# Pairing a minibinder with the edge of an NTF2 domain

An exposed β-strand edge poses an awkward chemical problem. Its backbone offers hydrogen bonds, but a partner has to meet them in register while accommodating the charged and greasy side chains nearby. Here the strand lay beside a helix in an NTF2 domain-containing protein from Hypocreomycetidae.

Target sequence: MSLPDNDTQVKVSSEAADVFVSNYYQAINNRAALLPFYINSSSRYAIPADISINGAVVATPGDYSQLLEAQGTGAHYEIESFDAHVVNPSFQYGAPEHVQDNARVEKNGGKMSIAVTIMGKVQFGRGRDAPQKMFNETFVLVPNWESMGRNPPRGVKRWLIMSQNFRAL

Starting 72-residue minibinder: MVIIHKNKDFTLTLVLEDGKVKITLEGNPTEEELRYASAMILLHARTAPEEDYKKIYEALEEVRREWRRRNR

Every structure and outcome below reflected a prediction model's view of the interface, and none came from an experiment.

In the starting model, the binder's first strand paired with target Phe82, Ala84 and Val86. Its second strand reached target Asn6 and Val10, and its first helix lay over target Asp83. A script chose the substitutions, and each mutant was compared with the parent, the best design up to that point.

## The helix face and first strand

The first mutant changed binder methionine 40, a helix residue resting against target Asp83, to phenylalanine. It ranked far lower. The model could not place the binder with confidence, perhaps because a rigid aromatic ring fitted poorly beside the carboxylate.

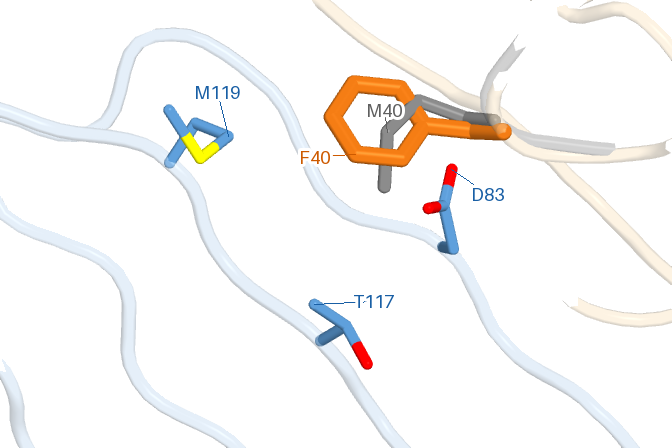
Methionine 40 to phenylalanine near target Asp83, Thr117 and Met119, with the old side chain gray, the new one orange and target residues blue. Here and below, any dashes link polar atoms that lie close in one sampled model; the discussion ignores those that don't recur across predictions.

Next, binder valine 2 to tyrosine was combined with isoleucine 4 to glutamine. Val2 had touched target Gln9, Val10 and Val86, and Ile4 had touched Val10 and Ser14. Predicted binding was much weaker, with no reliable docking. Extra bulk or lost hydrophobic packing could have been responsible, and this mutant could not separate them.

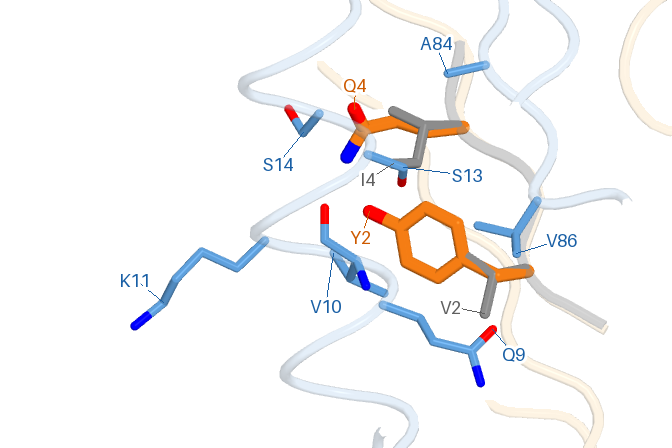
Valine 2 to tyrosine and isoleucine 4 to glutamine, overlaid on the parent's pose near target Gln9, Val10, Ser14 and Val86.

Binder methionine 1, which had no consistent target contact, was changed to tyrosine. This mutant ranked lower. The ring only grazed target Asn6, while binder Val2 stopped packing against target Val86, suggesting a disturbance at the strand's tip.

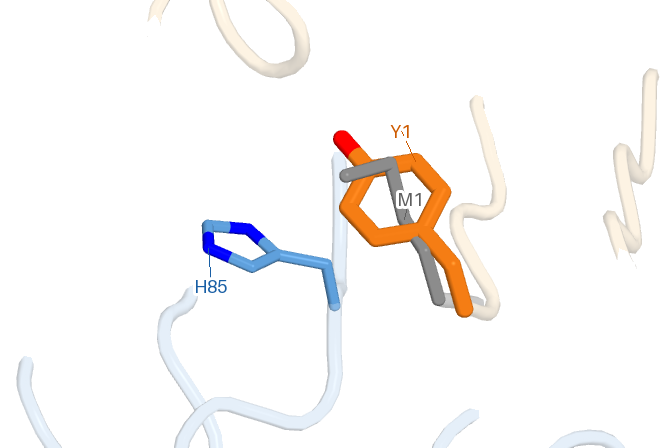
Methionine 1 to tyrosine, with target His85.

Binder lysine 6 to valine replaced a residue that formed a salt bridge with target Asp18 and both packed and paired with Phe82. The predicted effect was negative. The binder adopted a different pose, in which Val6 had no lasting contact. The long, charged lysine had probably helped hold the strand in register.

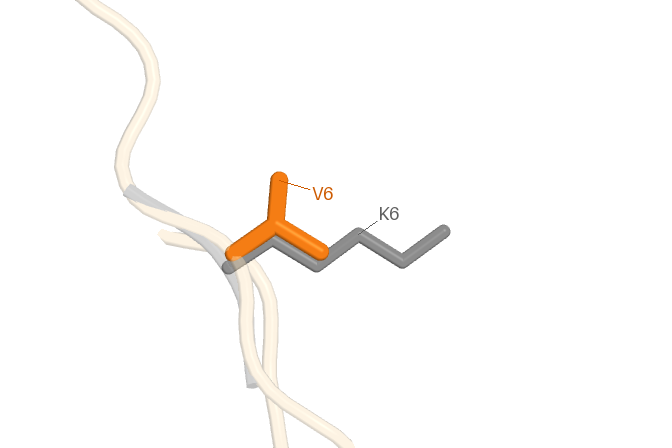
Lysine 6 to valine, with no target residue near enough to draw.

Binder methionine 40, over target Asp83, was then changed to leucine. By the model, this mutant was less likely to bind, and its placement was uncertain. Leucine preserved hydrophobicity, so its branched shape may have been the difficulty.

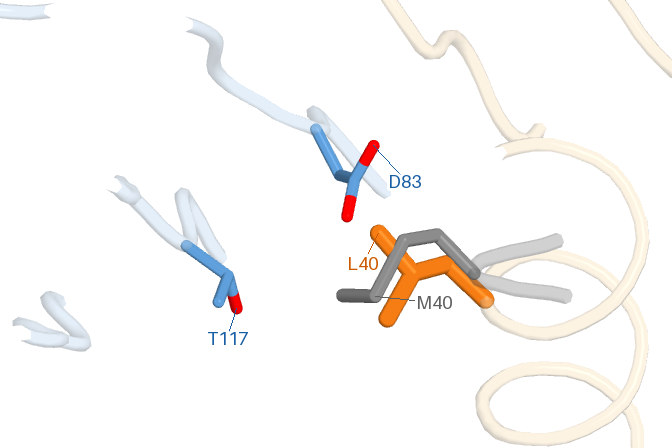
Methionine 40 to leucine beside target Asp83 and Thr117.

## The rim and a loop

Binder glutamate 17 to lysine came together with tyrosine 36 to glutamate. Glu17, on the second strand, had hydrogen-bonded to target Asn6, while Tyr36, on the helix, had brushed Ser81 and Met119. The ranking was essentially unchanged. Lys17 packed against Asn6, Glu36 made no persistent contact, and binder His44 gained a hydrogen bond to target Asp83. Either both substitutions were tolerated or their effects cancelled.

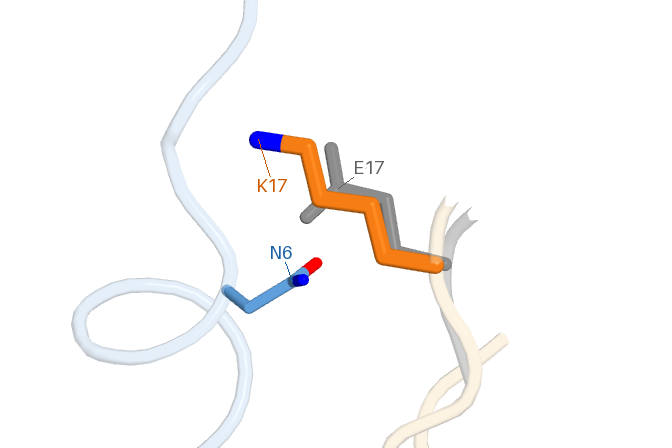
Glutamate 17 to lysine beside target Asn6.

Binder threonine 47, a loop residue without regular target contact, was changed to isoleucine. The mutant ranked far higher and became the parent. Ile47 also stayed off the target, although binder His44 gained a hydrogen bond to target Asp83. That bond had appeared in the previous mutant without a net benefit, so the contacts did not explain the gain. Better packing within the binder was one possibility.

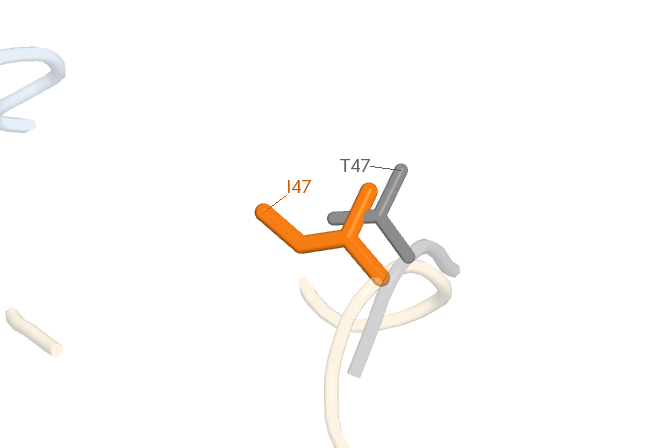
Threonine 47 to isoleucine, with no target residue within drawing range.

## The paired strand

On the Ile47 parent, binder valine 2 to tyrosine was tried alone, at the position nestled among target Gln9, Val10 and Val86. It was expected to be a much weaker binder, and no convincing complex emerged. Tyrosine was therefore damaging even with Ile4 intact, probably because it was too large for the space between the target's helix and strand.

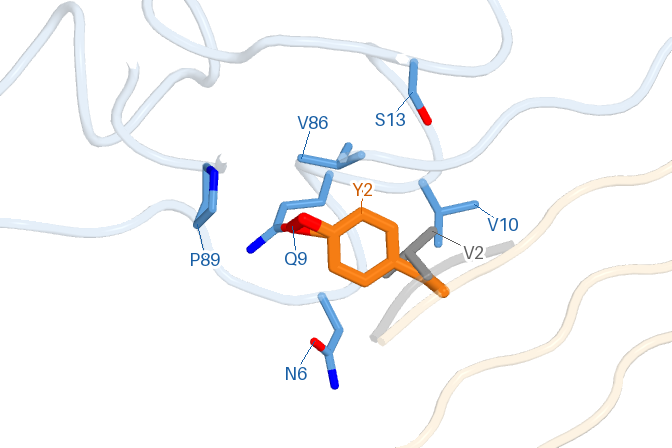
Valine 2 to tyrosine among target Gln9, Val10, Ser13 and Val86.

Binder histidine 5, which hydrogen-bonded to target Asp83, was changed to phenylalanine. The predicted effect was strongly negative, and the binding mode was unresolved. Phenylalanine kept a ring but lacked a side-chain donor, which likely left the carboxylate with a poorer neighbor.

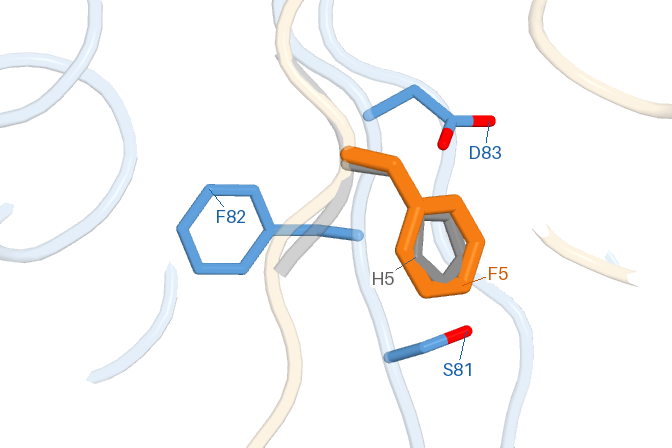
Histidine 5 to phenylalanine, overlaid on the parent's pose beside target Ser81, Phe82 and Asp83.

Binder lysine 6 to glycine removed the side chain that had reached target Asp18 and Phe82. This mutant ranked far lower and could not be docked confidently. Like valine, glycine could not form the salt bridge, and its flexibility may also have loosened the strand.

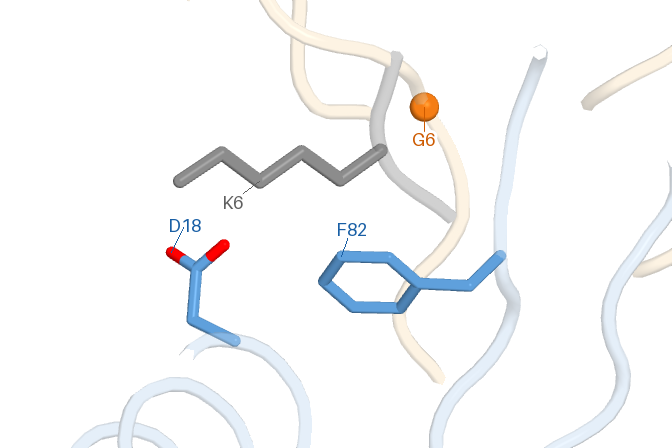
Lysine 6 to glycine, overlaid on the parent's pose near target Asp18 and Phe82.

## Around target Asp83, Ser81 and Asn6

Binder methionine 40, still lying against target Asp83, was changed to glutamine. Predicted binding was much weaker. Yet Gln40 kept the packing and added a hydrogen bond to Asp83, so the contacts offered no explanation.

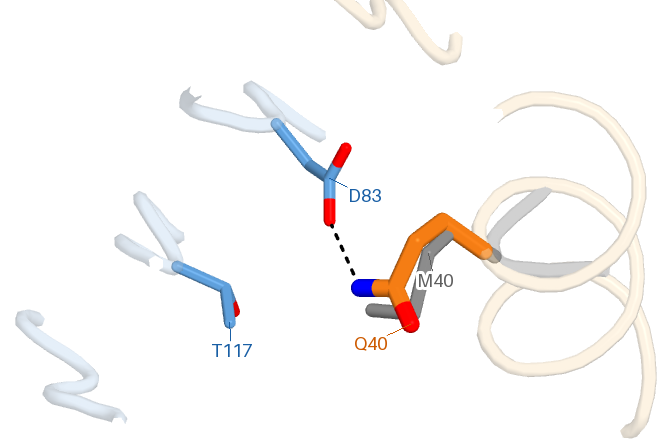
Methionine 40 to glutamine near target Asp83 and Thr117.

Binder asparagine 7 to tyrosine was paired with methionine 40 to glycine, replacing residues that touched target Ser81 and Asp83, respectively. The model judged this mutant far less likely to bind and gave it no dependable pose. Tyrosine may have crowded the strand's end, or glycine may have destabilized the helix.

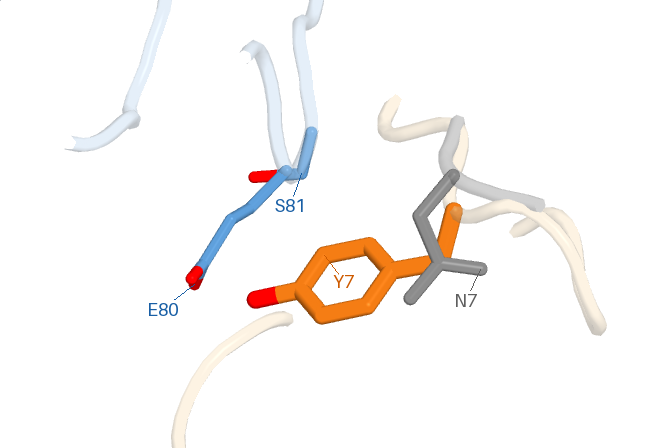
Asparagine 7 to tyrosine beside target Glu80 and Ser81.

The next mutant combined binder glutamate 17 to aspartate with methionine 40 to glutamine. The old residues had hydrogen-bonded to target Asn6 and packed against Asp83, respectively. It ranked higher, and both substitutions passed into the new parent. Asp17 kept the hydrogen bond and also packed against Asn6, Gln40 again hydrogen-bonded to Asp83, and binder His44 gained contact with target His85.

Only Asp17 distinguished this mutant from the one with glutamine alone, so it made the difference in that background. Its shorter side chain may have let the binder seat more closely. Whether it would have helped without Gln40 was not tested.

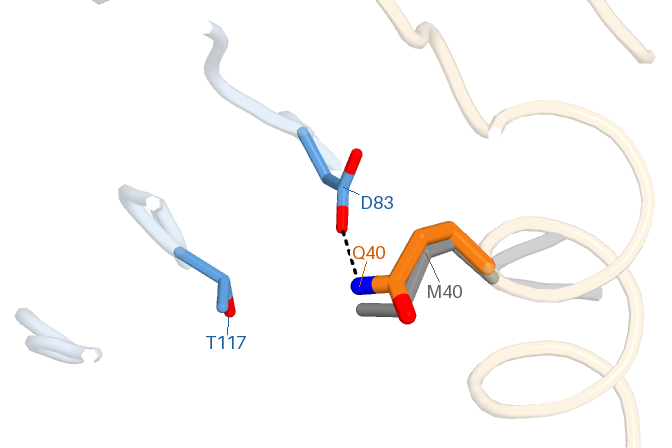
Methionine 40 to glutamine in the double mutant, with target Asp83 and Thr117.

## The helix and second strand

Binder histidine 44 to glutamine altered a helix residue that hydrogen-bonded to target Asp83 and packed against both it and His85. The result was expected to be a weaker binder. Gln44 only skimmed Asp83, His85 and Thr117, and the hydrogen bond was gone. The flat imidazole apparently positioned its donor better than a flexible amide did.

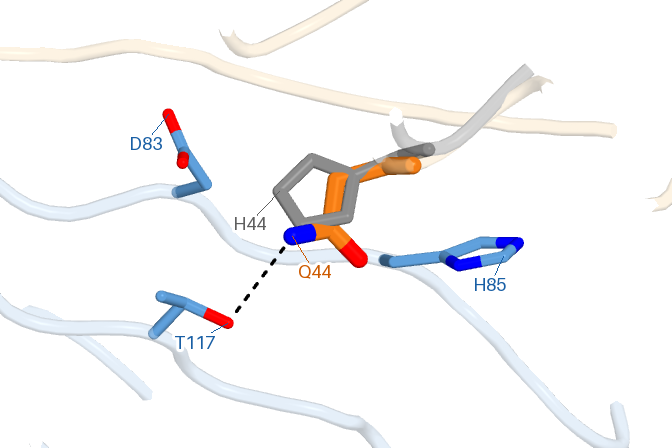
Histidine 44 to glutamine near target Asp83, His85 and Thr117.

Binder threonine 13, which met target Val10 from the second strand, was changed to phenylalanine. The predicted effect was large and negative. Phe13 still packed against Val10, so no lost contact accounted for it, though the ring may have crowded the target's helix.

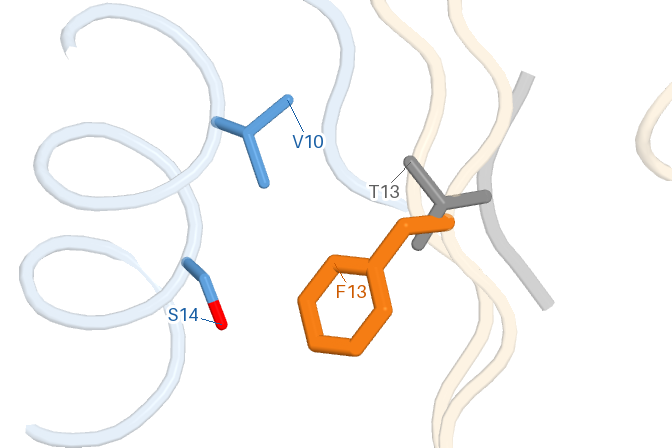
Threonine 13 to phenylalanine beside target Val10 and Ser14.

Binder tyrosine 36 to arginine was combined with glutamine 40 to methionine. Tyr36 had lightly touched target Ser81 and Met119, and Gln40 had hydrogen-bonded to Asp83. The mutant ranked far lower. Arg36 found no stable partner, and Met40 packed against Asp83 without the hydrogen bond. Binder His5 gained packing on Asp83, while His44 lost its contact with target His85. Since methionine had served well in earlier parents, the drop could not be assigned to its return alone.

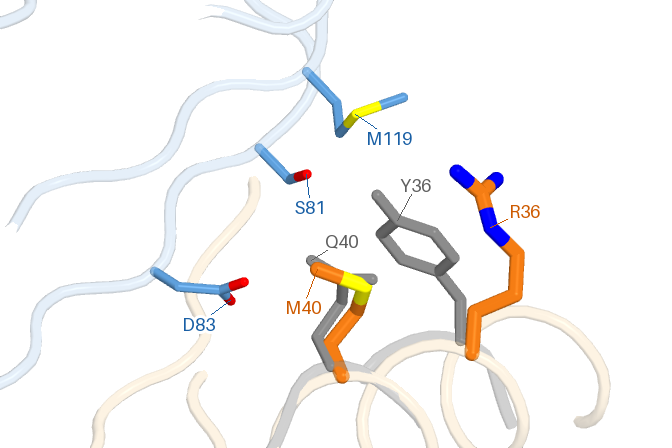
Glutamine 40 to methionine and tyrosine 36 to arginine, with target Ser81, Asp83 and Met119.

## What the target asked of a binder

The best design carried threonine 47 to isoleucine, glutamate 17 to aspartate and methionine 40 to glutamine. It ranked far above the start, with a confidently modelled interface.

Final sequence: MVIIHKNKDFTLTLVLDDGKVKITLEGNPTEEELRYASAQILLHARIAPEEDYKKIYEALEEVRREWRRRNR

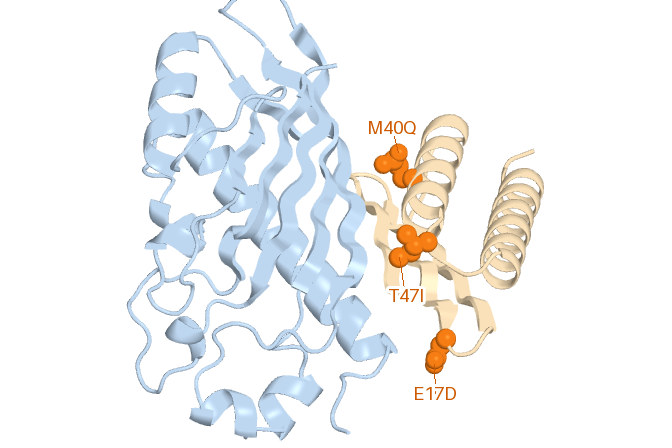
The final complex, with the target pale blue, the binder pale orange and side chains that differ from the start as orange spheres.

The predictions favored a strand in which binder Val2, Ile4 and Lys6 paired with target Val86, Ala84 and Phe82. They favored a compact hydrophobic residue at binder position 2, lysine at 6 to reach target Asp18, and a small residue at 13 against target Val10. Ile4 packed against Val10 too, but was never changed alone.

Around target Asp83, the model preferred the hydrogen-bonding histidines at binder positions 5 and 44. Gln40 joined them, but was favored only alongside Asp17, which engaged target Asn6. Away from the interface, isoleucine at 47 was strongly preferred to threonine.

The changes to avoid, by these predictions, were tyrosine at binder positions 1 or 2, phenylalanine at 5, 13 or 40, leucine at 40, and loss of the lysine at 6.